Scientist: How does a small helical binder grip a surface where arginines and lysines surround aromatic and aliphatic side chains? The target is an archaeal signal recognition particle 19 kDa protein.

Target sequence: MKLKNRVIVWLVYLDSKRSRRSGRRLPRDIAVDNPKLEELIEAAKKLNLNPEAYPNKAYPRSWWDETGYIIVDKKWPKQELLKKLAEEIAKIRIDKSKMISR

Starting binder, 79 residues: HEEEYENSPLFIAIMNLSDVWVDMHTIFMLEKEQGRFDARLQREMLATLNELVALARRAGNRRLVREFQQLYRRVRALQ

A model of the two together, with the target as the first chain:
Amino acid sequence: MKLKNRVIVWLVYLDSKRSRRSGRRLPRDIAVDNPKLEELIEAAKKLNLNPEAYPNKAYPRSWWDETGYIIVDKKWPKQELLKKLAEEIAKIRIDKSKMISR
Amino acid sequence: HEEEYENSPLFIAIMNLSDVWVDMHTIFMLEKEQGRFDARLQREMLATLNELVALARRAGNRRLVREFQQLYRRVRALQ
Repeated sequence: MKLKNRVIVWLVYLDSKRSRRSGRRLPRDIAVDNPKLEELIEAAKKLNLNPEAYPNKAYPRSWWDETGYIIVDKKWPKQELLKKLAEEIAKIRIDKSKMISR
Repeated sequence: HEEEYENSPLFIAIMNLSDVWVDMHTIFMLEKEQGRFDARLQREMLATLNELVALARRAGNRRLVREFQQLYRRVRALQ
């Protein structure tokens, strides 16, 4: 019944454009602007969390929006895990911008 | 209109319990897609939504009351 040593991470948890009531679980200043599931998957891989991705799933409290979730290894308590994933997405975005310009 | 973080202990309790409920719902729907209907988990989800409704009523938050009642009806109708 319970997930063994795995944590569910909905994309909406990290989205700075969402209110806390709408599913955001991180403070707005460390959340990610308009995150993509692909970025969350890449971040989880870089953190060695063995992600399983479930795209096109609607968050139950915003059923009209199919943002998806991942299931990852529970390496840290859930709140710290969310913070590390958001920080890793930010690093990925910075690295991509450096690759474009010299 | 940026939403400010709410500091109410009751709002925080509602949000924490709703996160637990979301985990239950996610697992339930994943298992259902694999052909497993976990009626025990369904009952737990319904009981948790009843508690969320009661907390939202205590907070005077009509929007959350309506939201959790709608979720209750949807979960109850699952087969």

Colleague: The binder's second helix lies across target I8, W10 and P60, while its fourth faces target R21, R61 and W63. All structures and outcomes here are computed predictions, not measurements. Each round edits the incumbent, the best binder so far.

Scientist: We begin with M to E at position 15 and L to N at position 64. M15 grazes target R20, R21, R25 and R61; L64 rests on target R21. Favourable or unfavourable?

Colleague: Predicted favourable, so this becomes the incumbent. E15 forms a salt bridge with target R61, while N64 only brushes target R21 and R61. An acid among arginines plausibly helps, though neither edit is isolated.

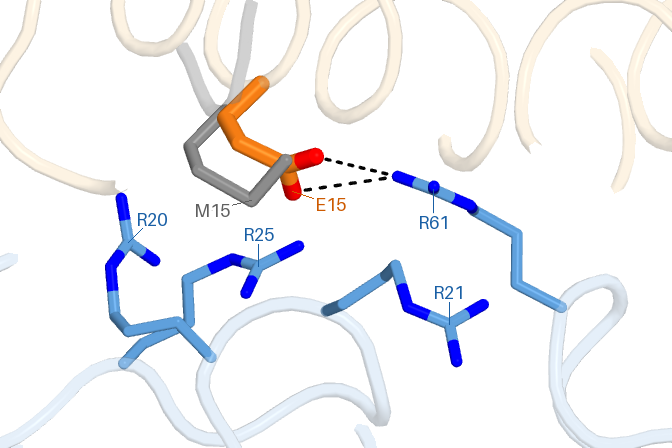
M to E at position 15 near target R20, R21, R25 and R61, with the old side chain gray, the new orange and target residues blue. Throughout, dashed lines are the polar contacts of just the one model drawn; the description keeps to bonds found in a majority of the models.

Scientist: Are E to G at position 15 and E to M at position 67 beneficial? Both glutamates pair with target R61.

Colleague: No, they are predicted to be highly detrimental. G15 hardly reaches target R25, and M67 lies against target R61 without balancing its charge. Lost salt bridges probably matter, and glycine may also loosen the helix.

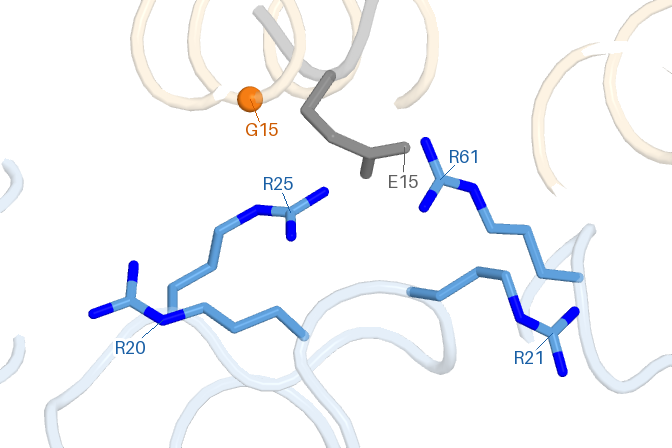
E to G at position 15, with target R20, R21, R25 and R61.

Scientist: Should N to D at position 61 weaken binding? This binder loop residue has no lasting target contact.

Colleague: No, predicted binding improves, and the edit is kept. D61 forms a salt bridge with target R21. The side chain is nearly unchanged in size, so charge is the likely reason.

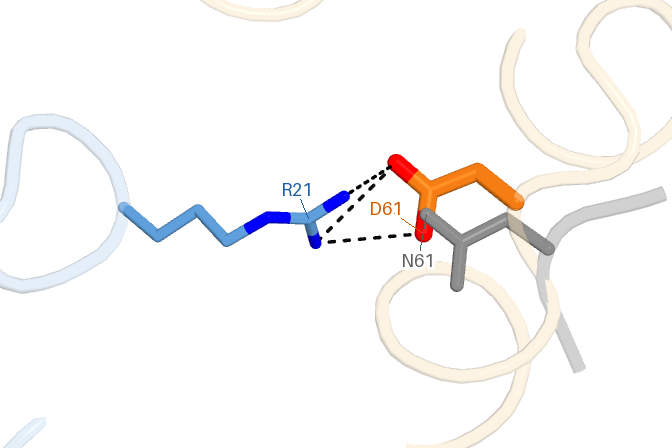
N to D at position 61, with target R21.

Scientist: How does R to Q at position 74 fare? R74 leans on target W63.

Colleague: It looks neutral in the predictions, so the incumbent stays. Q74 loses the contact, which apparently contributes little.

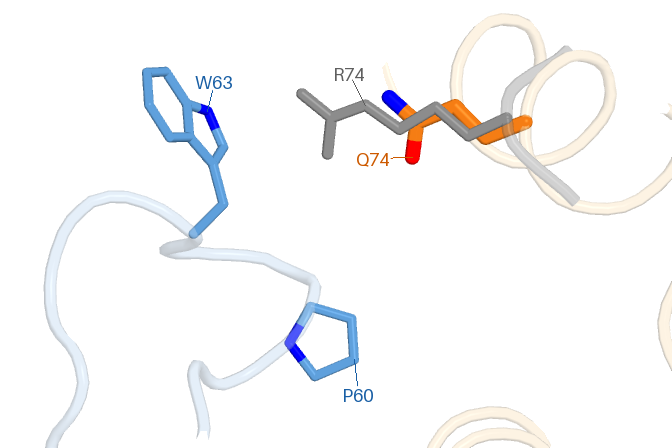
R to Q at position 74, with target P60 and W63.

Scientist: Do E to Q at position 15 and I to M at position 27 help? In the incumbent, E15 now pairs with target R20 and R25, and I27 sits against target L3 and I8.

Colleague: No, they are predicted to hurt. Q15 merely skims those arginines, while M27 keeps isoleucine's partners. Losing the charge is a plausible cause, but methionine may share the blame.

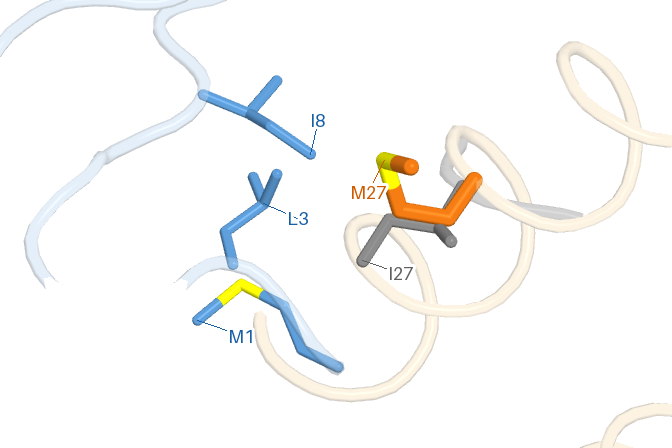
I to M at position 27, with target M1, L3 and I8.

Scientist: Take I to M at position 27 with E to V at position 31. I27 meets target L3 and I8; E31 grazes target M1. Should this bind worse?

Colleague: Yes, it is predicted to trail the incumbent. V31 makes no stable contact, and M27 again keeps the same partners. Flexible methionine may fit less well than branched isoleucine, though the contacts don't show why.

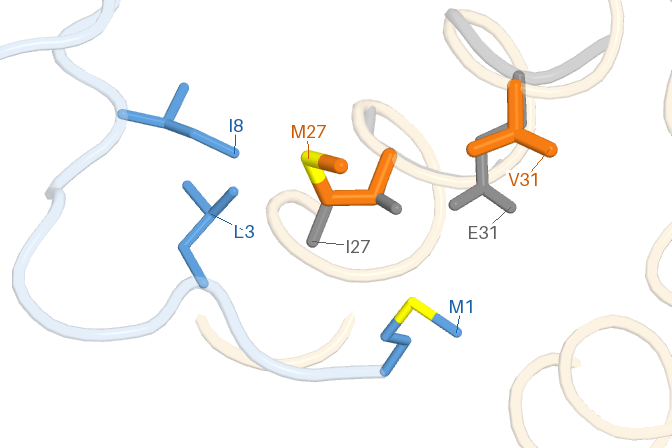
I to M at position 27 and E to V at position 31, with target M1, L3 and I8.

Scientist: What is the verdict on Y to D at position 5 with R to Q at position 74? Y5 has no regular partner, and R74 touches target W63.

Colleague: Predicted neutral. Neither new residue engages the target, suggesting that an added acid needs a partner within reach.

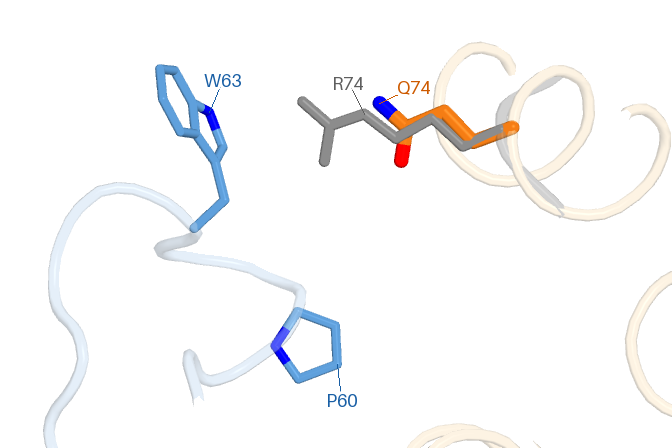
R to Q at position 74, with target P60 and W63.

Scientist: Is Y to F at position 5 beneficial, with that tyrosine making no consistent contact?

Colleague: No, it is inconsequential in the model. F5 also stays off the target, so the hydroxyl probably does little there.

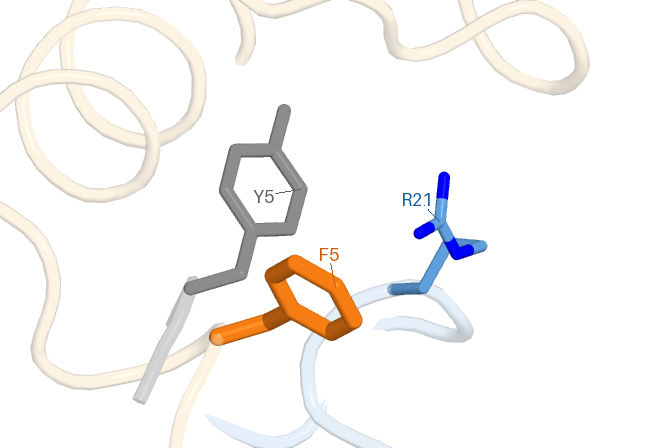
Y to F at position 5, with target R21.

Scientist: Would D to W at position 23 and E to Y at position 31 bind worse? D23 touches target I8 and pairs with target K78; E31 brushes target M1.

Colleague: Yes, worse as predicted against the incumbent. W23 still meets target I8, and Y31 just reaches target K2. The lysine salt bridge is gone, and aromatic bulk seemingly cannot replace it.

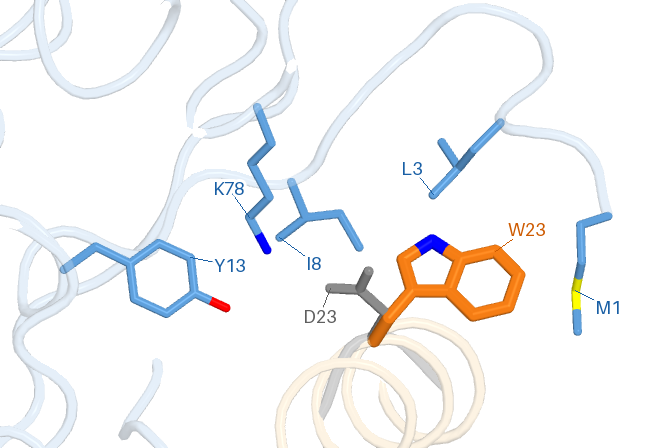
D to W at position 23, with target L3, I8, Y13 and K78.

Scientist: Judge D to Q at position 23 with E to Q at position 33. These acids pair with target K78 and K57, respectively.

Colleague: Strongly unfavourable, by prediction. Q23 loses its lysine and scarcely meets target I8, while Q33 holds target K57 by a hydrogen bond. Neutral amides are probably poor substitutes here, though their separate costs are unclear.

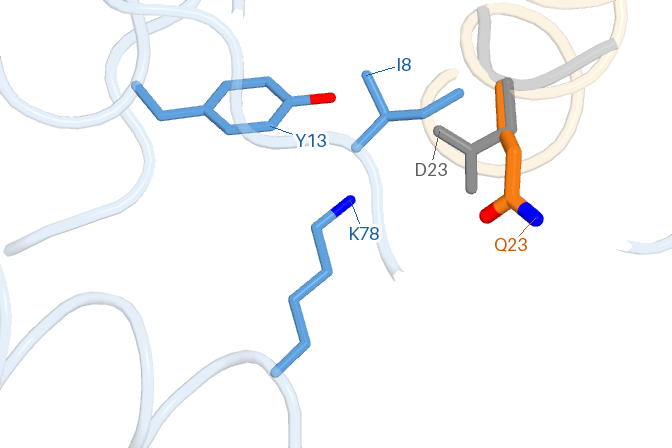
D to Q at position 23, with target I8, Y13 and K78.

Scientist: Is there any benefit from E to W at position 15 and I to F at position 27? E15 pairs with target R20 and R25; I27 contacts target L3 and I8.

Colleague: No, the computed effect is detrimental. W15 lies against those arginines without salt bridges. F27 meets target M1 and L3 but leaves I8, and binder V22 loses target W10. Lost charge and disturbed packing could both contribute.

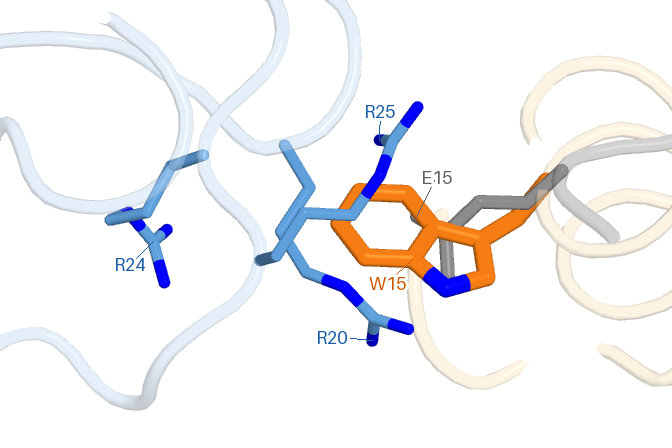
E to W at position 15, with target R20, R24 and R25.

Scientist: Should W to L at position 21 and N to E at position 64 weaken binding? W21 rests on target P60, and N64 now hydrogen-bonds to target R61.

Colleague: No, expected binding is about the same. L21 loses the proline, while E64 forms salt bridges with target R21 and R61. A loss and a gain may cancel, or both may be minor.

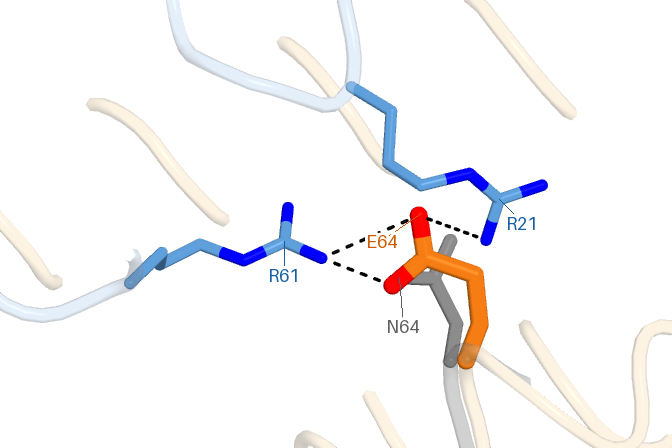
N to E at position 64, with target R21 and R61.

Scientist: Is D to W at position 19 favourable? D19 lies against target R25 in a salt bridge.

Colleague: It is predicted to be neutral. W19 still rests on that arginine, though binder E15 loses it and binder V22 loses target W10. Binder E6 gains a backbone hydrogen bond with target R20, which may help compensate.

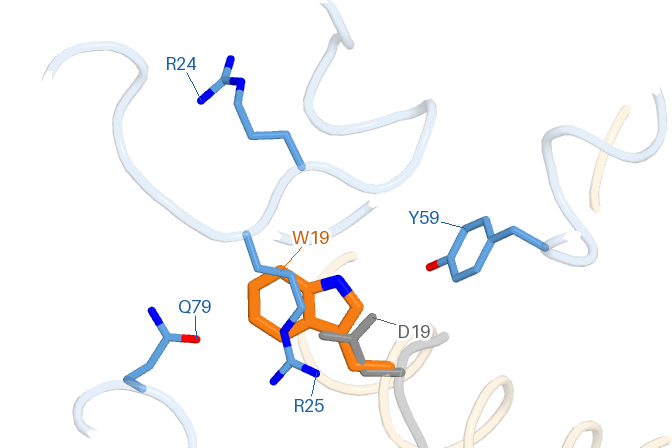
D to W at position 19, with target R24, R25 and Y59.

Scientist: Do I to V at position 27 and E to L at position 31 improve things? I27 touches target L3 and I8; E31 skims target M1.

Colleague: No, they make little predicted difference. V27 gives up its old partners, and both new residues settle against target M1. That nonpolar contact may offset the shorter side chain.

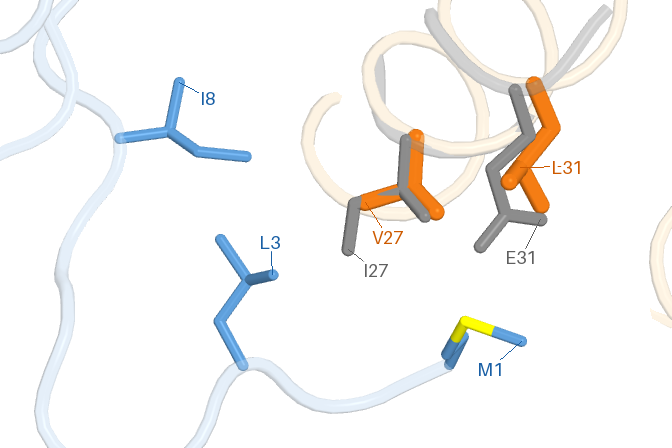
I to V at position 27 and E to L at position 31, with target M1, L3 and I8.

Scientist: Should D to Q at position 23 with E to L at position 31 bind worse? D23 engages target I8 and K78; E31 grazes target M1.

Colleague: Yes, far worse in the prediction. Q23 touches target I8 and hydrogen-bonds to its backbone, but loses target K78. L31 meets target M1, as in the previous neutral round, so losing the aspartate is the likelier cause.

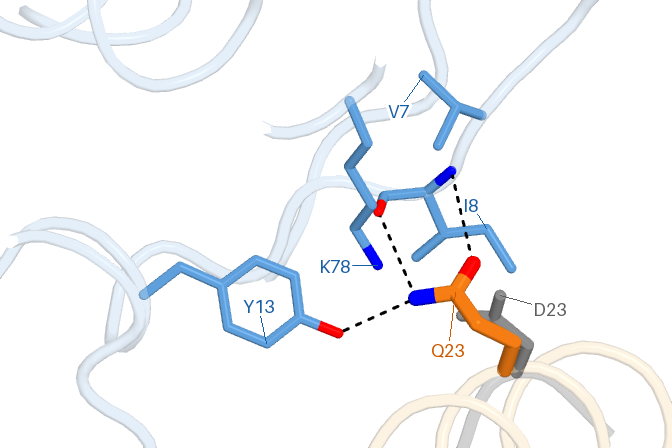
D to Q at position 23, with target I8, Y13 and K78.

Scientist: How do M to Q at position 24 and N to F at position 64 fare? M24 has no settled contact; N64 hydrogen-bonds to target R61.

Colleague: They are predicted favourable and give a new incumbent. Q24 stays off the target, while F64 lies against target R21. Target R61 loses binder F68 but gains binder W21 and V22. An aromatic ring against arginine may help, although the edits are not separated.

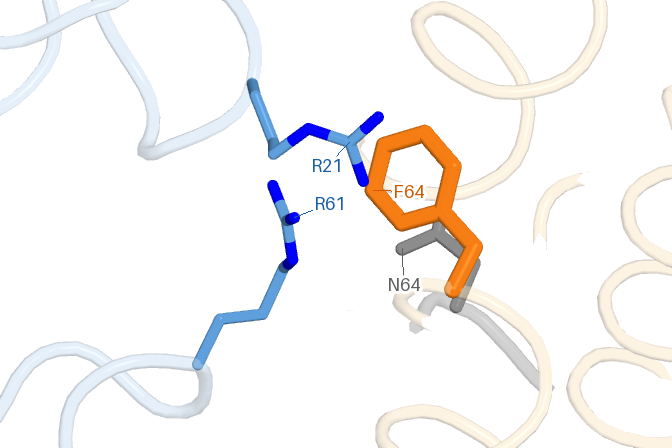
N to F at position 64, with target R21 and R61.

Scientist: Is E to K at position 67 beneficial? E67 pairs with target R61.

Colleague: No, it is predicted to be detrimental. K67 only brushes target R61 and W63. Reversing the charge removes the salt bridge and probably adds repulsion.

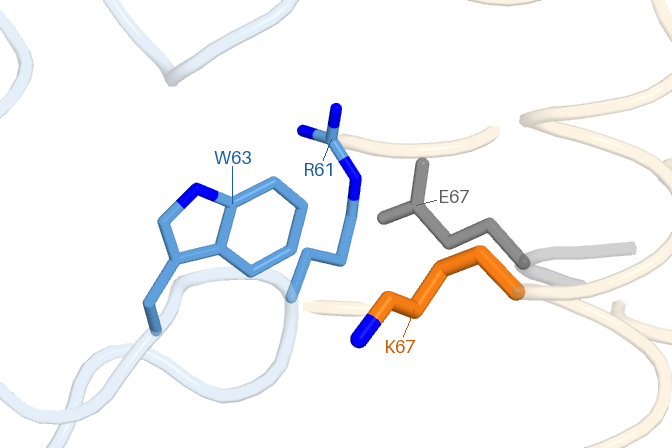
E to K at position 67, with target R61 and W63.

Scientist: Which design is best overall?

Colleague: The incumbent carrying E15, Q24, D61 and F64. It is predicted to bind far better than the start, with a confidently modelled interface.

Final binder: HEEEYENSPLFIAIENLSDVWVDQHTIFMLEKEQGRFDARLQREMLATLNELVALARRAGDRRFVREFQQLYRRVRALQ

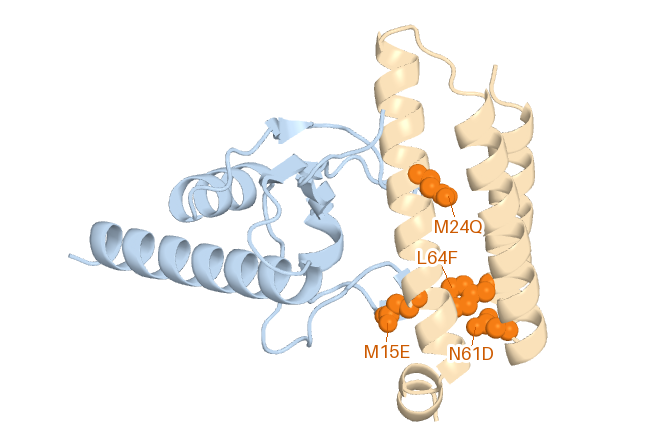
The final complex, with the target pale blue, the binder pale orange and side chains that differ from the start as orange spheres.

Scientist: So what does this target want?

Colleague: The predictions favour acids placed against its basic residues: binder E15 at target R20 and R25, D23 at K78, D61 at R21, and E67 at R61. Binder E33 also pairs with target K57, though its contribution is not isolated.

They favour a branched aliphatic residue at binder position 27 and accommodate phenylalanine at 64. Binder V22 and T26, never edited, cover target W10 at the centre. Binder positions 5, 19 and 74 tolerate the edits tried. The predictions argue against removing the charge at 15 or 23, reversing it at 67, or placing methionine or phenylalanine at 27.